Changing a 78-residue minibinder against an M67 family metallopeptidase, one residue at a time

The target is an M67 family metallopeptidase from the Terrabacteria group; the sequence used may be only one domain of it.

Target sequence: MVELPRTLYEEIVGHAQAGWPDEVCGLIGGQSRPDRTYRIANTAETPQVRYLMDPAEQFAAMMDIEGRGWVLYGIYHSHPSTEAYPSATDRGLAFYPDAVYLICSLADREKPVLRAFMIIDDEVREQGLRITEADPGAPDSSKVRSTFP

Starting binder: SFDDRIKEIFDVFERFLMEARKGNPEDIFEEIKKELDELKEEVKKETDNEDDKEYLVRAIKFVERMVEKRLAKLEARQ

Co-folded model of the target and the binder:
């Protein structure tokens, strides 16, 4: 069961909506629960059907996560036109078996669908997803500084 | 370039993650450690900008830690 604070849910969906019709991607830092999203630029050559995280932004985010005493809780991306389920390519490139994979579908842009999965050795196991309300004291989710030169 | 070095370091990390799924993670770890050590020495010698050098060394050390943590988890699975 993934308990996702509404503020983080809205950040993920908002990112996906702002990036439509391209796939967007990002990371989620936390410990026992998701605490902060990190938007990462998608540098894929065909961004409407693929994502490839910018390596510099991904490193910066992962190092910020570690520096806060967090782990990589999750990874998210969007499907601008298909269902919220990992494609064969998504499964083949799922290198973080301990992270939760969140996929936001905008196949119906007015009704975003967010689903959560564990992906281990190409096996997909859907996780329950609960959006939690009014989480007082949630950590500041300010973005890590933009890319280092 | 700096961006090329970042990509190179990240490719080493992702190669570990990919290959450790399939093969013998201890053998792959030894190969990866050698590559990271060589990259670290190249960065120290060849990078003129001190801020870039510091960042790249931190990135390599970060990858070393992540690779070690992943290996420890794989070994704990028994």

Nobody measured binding here: the structures and the effects of each change alike were computed with a structure prediction model.

The first step was R58Y, on the binder's helix 3. In the starting design, R58 made only slight contact with the target's M63. The change was predicted to weaken binding, so the starting design remained the working design. Y58 actually packed more fully against M63, so the contacts don't explain the loss. A larger contact at one residue was evidently not enough.

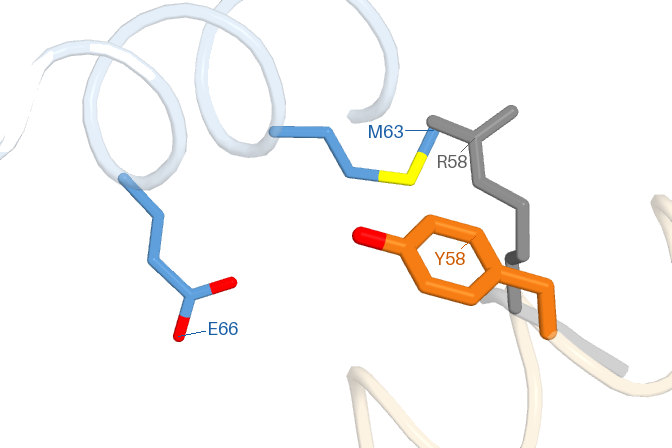
Close-up of R58Y, with the old side chain in gray, the new one in orange and the target's M63 and E66 in blue. Each close-up shows one of several predicted models, with close polar atoms joined by dashes; a bond that most other predictions lack is treated as absent in the text.

Step two was E14M, on helix 1. E14 lay against the target's F95, an aromatic residue in a loop. This change was expected to enhance affinity, and E14M was carried forward in the working design. M14 kept the contact with F95, and the binder's R21 now packed there too. A likely reason is that a nonpolar side chain suits an aromatic neighbour better than a charged one does.

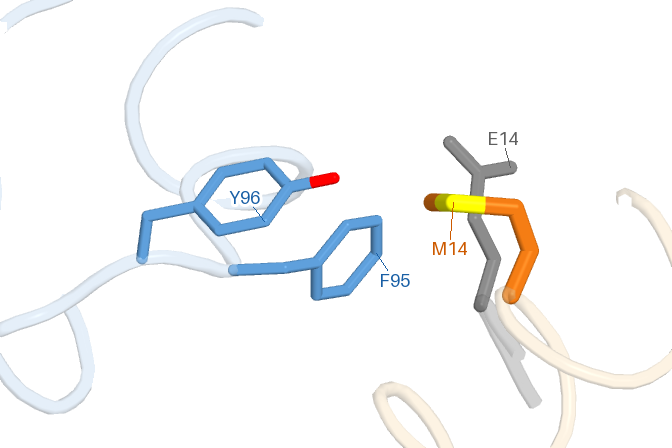
Close-up of E14M beside the target's F95 and Y96.

Next came R21N, also on helix 1. R21 packed on the target's F95, and its side chain hydrogen-bonded to the backbone of G92. The modelled interaction came out about as strong as before, and the working design kept R21. N21 lost the hydrogen bond and only grazed F95. Since so little changed, those R21 contacts probably counted for little in the prediction.

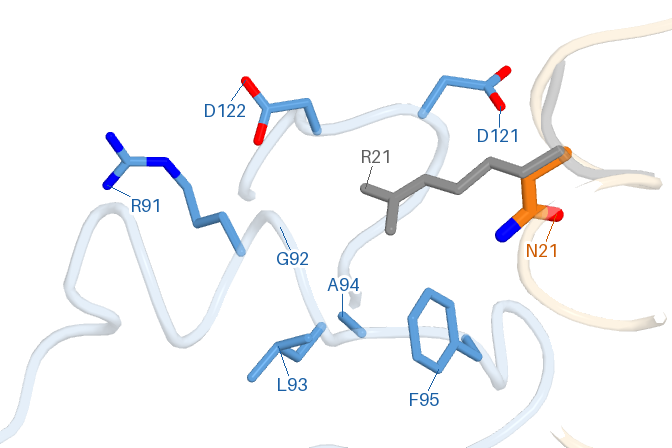
Close-up of R21N, with the target's R91, G92, L93, A94, F95, D121 and D122.

The fourth step, F62I, was on helix 3, where F62 packed against F59, M62, M63 and E66 of the target. Here the modelled interaction got much weaker, and F62 stayed. I62 touched only M63 and E66, although the binder's M66 picked up a contact with the target's M62. The smaller side chain, with no aromatic ring, probably filled this nonpolar patch less well.

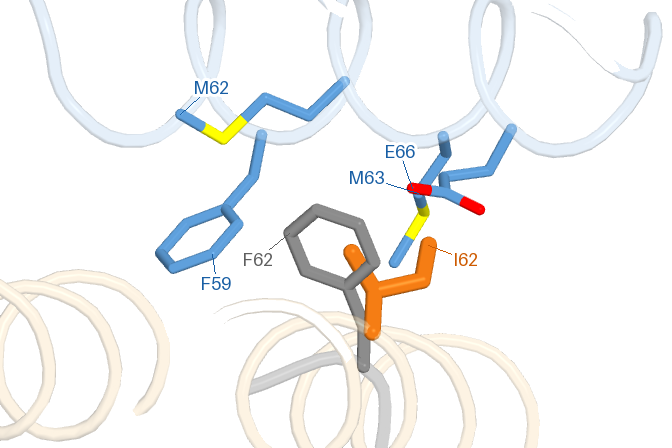
Close-up of F62I, with the target's F59, M62, M63 and E66.

L17N followed, on helix 1. L17 sat against two aromatic loop residues of the target, F95 and Y96. The change was predicted to weaken binding greatly, so it was dropped. N17 still reached F95 but lost Y96, and the binder's R21 no longer packed on F95. A short, polar side chain likely offers too little to a pair of aromatic rings.

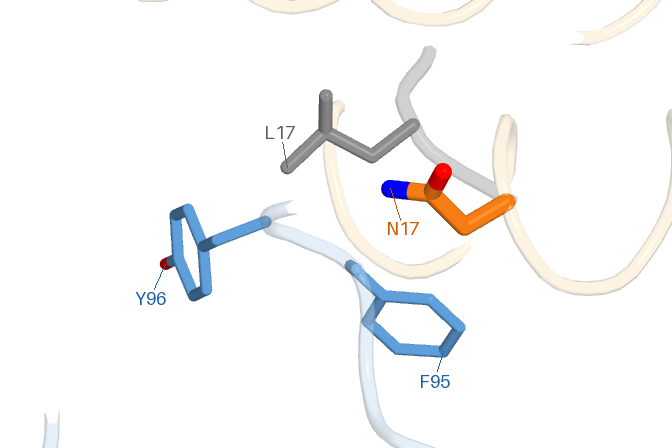
Close-up of L17N at the target's F95 and Y96.

In the sixth step the change was R65K, on helix 3, where R65 formed a salt bridge with the target's E66. It was expected to reduce affinity, and the working design kept its arginine. K65 made the same salt bridge, so the listed contacts don't account for the difference. Keeping the charge was not sufficient by itself.

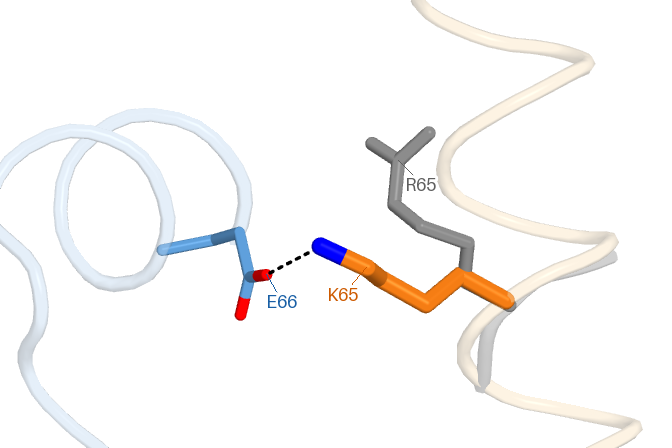
Close-up of R65K, with the target's E66.

F10E put an acid on helix 1 at a position where F10 had packed against P55, Q58 and F59 of the target. The modelled interaction became far weaker, and F10 was retained. The binder shifted on the target: E10 lay against A56 and F59, while the binder's I6 lost A56, and M14 and L17 both lost F95. F13 gained Q58 and F59, and M14 gained P55, without making up for it. A negative charge is probably a poor match for the nonpolar P55 and F59.

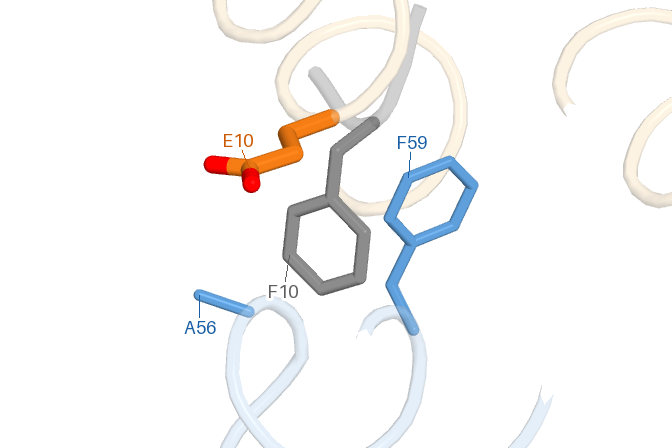
Close-up of F10E near the target's A56 and F59, with the old binder laid onto the new pose.

The same position was changed again with F10H, starting from the same F10 contacts with P55, Q58 and F59. This time binding was predicted to strengthen, and H10 joined the working design. H10 still packed on P55 and F59 and now hydrogen-bonded to Q58, while the binder's I6 gained P55. Two contacts disappeared: M14 with F95, and A59 with F59. Histidine may suit this spot because it has both an aromatic ring for the nonpolar residues and polar atoms for Q58.

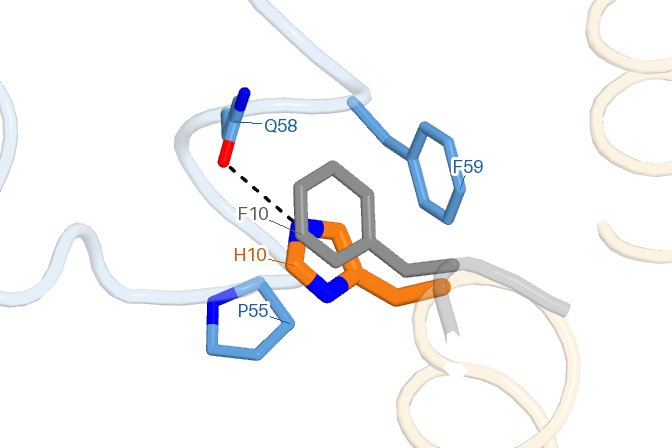
Close-up of F10H, with the target's P55, Q58 and F59.

Step nine returned to helix 1 with L17I, where L17 was in contact with the target's F95 and Y96. A large drop in affinity was expected, and leucine stayed in the working design. Yet I17 touched the same two residues, and the binder's M14 regained F95. The contacts don't explain this one; isoleucine is as nonpolar as leucine and the same size, so neither property can be the reason.

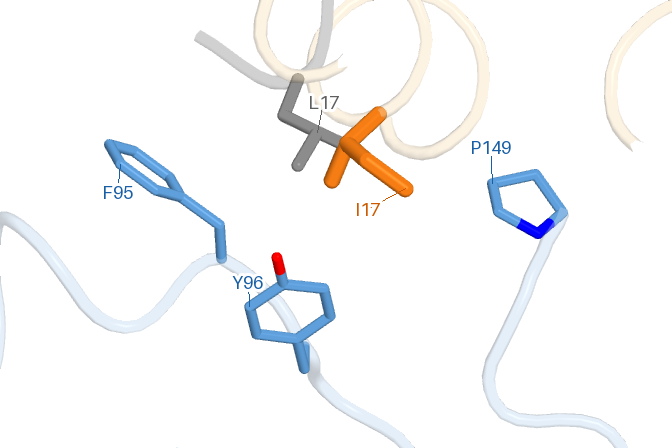
Close-up of L17I, with the target's F95, Y96 and P149.

I6W came next, near the start of helix 1, where I6 packed on the target's P55 and A56. The modelled interaction weakened severely, and I6 was kept. The model could not place this variant on the target with confidence, so no contacts can be read from it. The much bulkier tryptophan may simply not fit where isoleucine did.

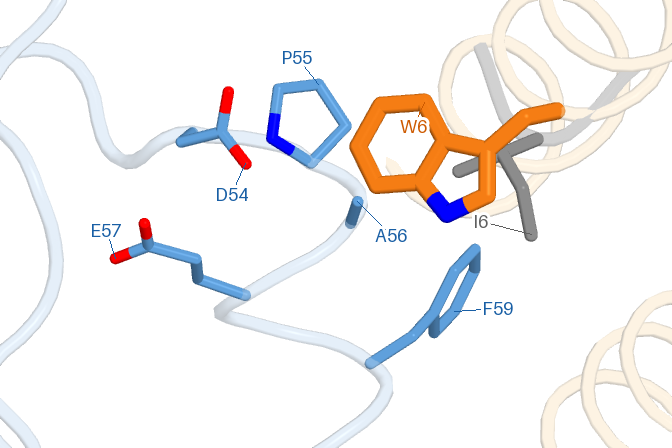
Close-up of I6W, with the variant laid onto the earlier design's pose and the target's D54, P55, A56, E57 and F59 shown.

L17Q tried a longer polar side chain in place of L17, which still lay against F95 and Y96. It was predicted to weaken binding, and the working design was unchanged. Q17 kept both contacts and added a hydrogen bond to the target's Y96. Elsewhere in the binder, F13 gained F59, M14 gained F95, and Y55 gained a hydrogen bond to the backbone of A56. More contacts did not mean a better prediction; the likely cost was placing a polar group against aromatic residues.

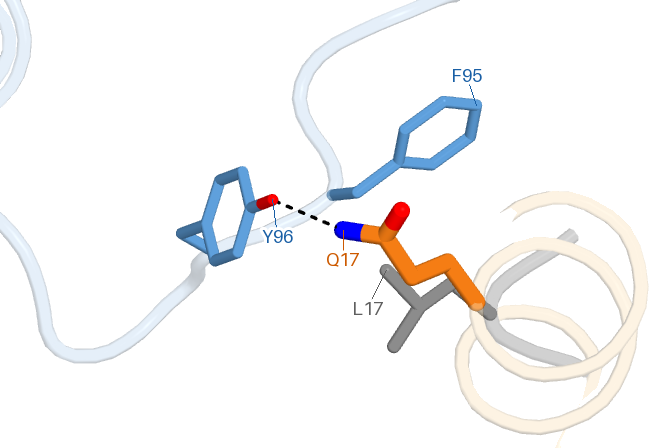
Close-up of L17Q at the target's F95 and Y96.

With F62Y, the helix 3 residue that packed on the target's F59, M62, M63 and E66 kept its ring and gained a hydroxyl. Affinity was expected to fall, so F62 stayed. Y62 touched all four of the same residues, and the binder's M14 gained F95, but F13 lost M62. The added polar group is probably unwelcome among the target's phenylalanine and methionines.

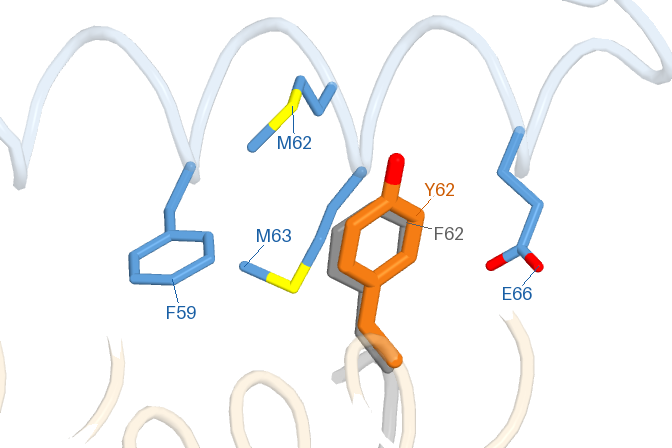
Close-up of F62Y, with the target's F59, M62, M63 and E66.

Step thirteen was A59V, on helix 3, where the small A59 packed on the target's M63. The change was predicted to strengthen binding and was carried forward. V59 held on to M63 and also reached F59. The larger nonpolar side chain probably covers more of this greasy surface.

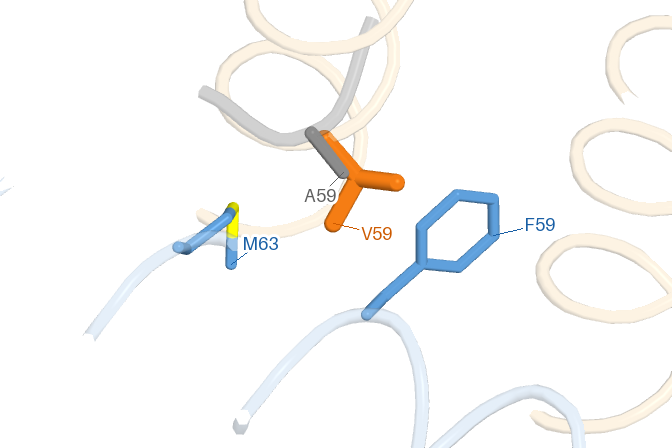
Close-up of A59V, with the target's F59 and M63.

I9T replaced a helix 1 residue that packed on the target's F59. Little or no change in affinity was expected, and the working design kept I9. T9 made the same contact with F59. Losing some nonpolar character seems to matter little here, perhaps because the contact itself survived.

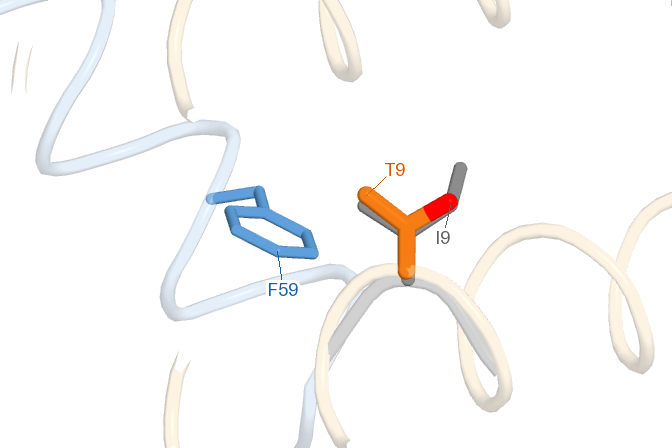
Close-up of I9T, with the target's F59.

M66V changed a helix 3 residue of the binder that only brushed the target's E66. Predicted binding was essentially level, and M66 stayed. V66 had no steady contact with the target, while the binder's R21 formed a new salt bridge with D122. Little contact was at stake at position 66, which probably explains the small effect.

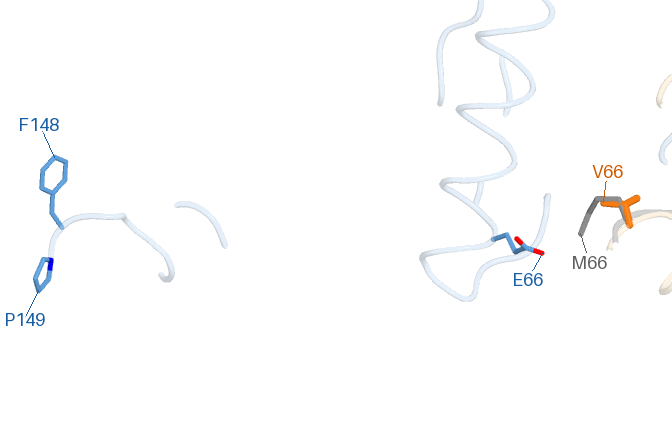
Close-up of M66V, with the target's E66, F148 and P149.

H10E brought glutamate back to position 10, where H10 packed on P55 and F59 and hydrogen-bonded to Q58. The modelled interaction got far weaker, and the change was rejected. The binder shifted again: E10 kept only F59, I6 lost P55 and A56, and L17 lost F95. F13 gained Q58, and R58 gained a salt bridge with the target's E66, but neither rescued the prediction. As with F10E, an acid appears to suit this nonpolar surface badly.

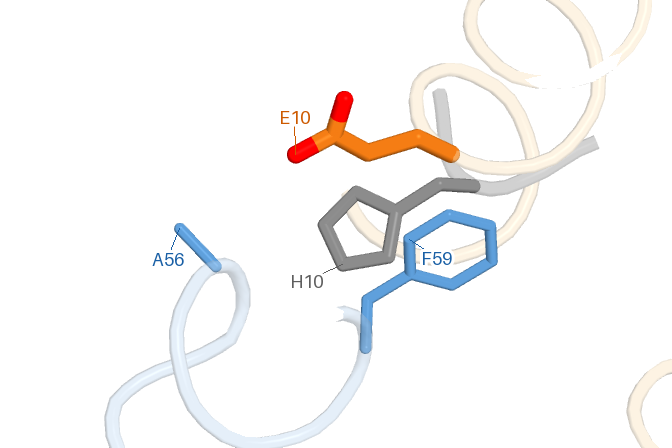
Close-up of H10E near the target's A56 and F59, with the old binder laid onto the new pose.

The best design overall was therefore the one carrying E14M, F10H and A59V, and its predicted binding was far stronger than the starting design's.

Final binder: SFDDRIKEIHDVFMRFLMEARKGNPEDIFEEIKKELDELKEEVKKETDNEDDKEYLVRVIKFVERMVEKRLAKLEARQ

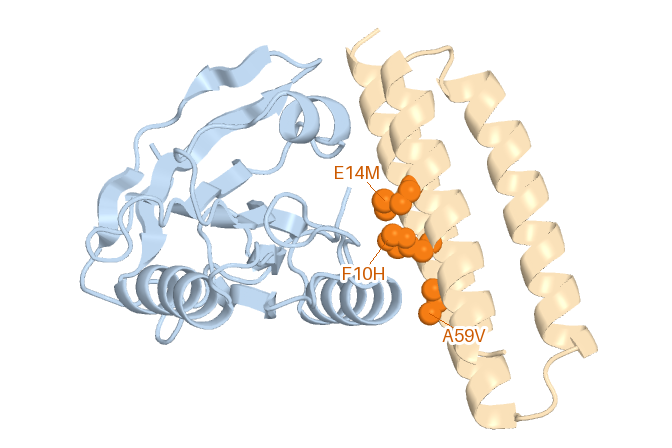
The whole final complex, with the target in pale blue, the binder in pale orange and the side chains that differ from the start as orange spheres.

What the predictions favor against this target is a mostly nonpolar face on helices 1 and 3, edged with positive charge. Position 17 needs leucine against F95 and Y96: asparagine, glutamine and even isoleucine all did worse. Position 62 needs phenylalanine over F59, M62 and M63, since both a smaller side chain and an added hydroxyl cost affinity. Position 10 favors an aromatic side chain, with histidine ahead of phenylalanine, and glutamate failed there twice. Position 6 favors isoleucine over tryptophan, position 59 valine over alanine, and position 14 methionine over glutamate, though M14's contact with F95 came and went between models.

On the charged edge, arginine at 65 did better than lysine opposite the target's E66, and arginine at 58 better than tyrosine, both for reasons the contacts leave open. K69 and K73 also formed salt bridges, with E66 and D98, but were never varied. Positions 9, 21 and 66 tolerated the one change tried at each. Above all, avoid acids facing P55 and F59 and polar groups facing F95 and Y96, and don't judge a change by its number of contacts alone.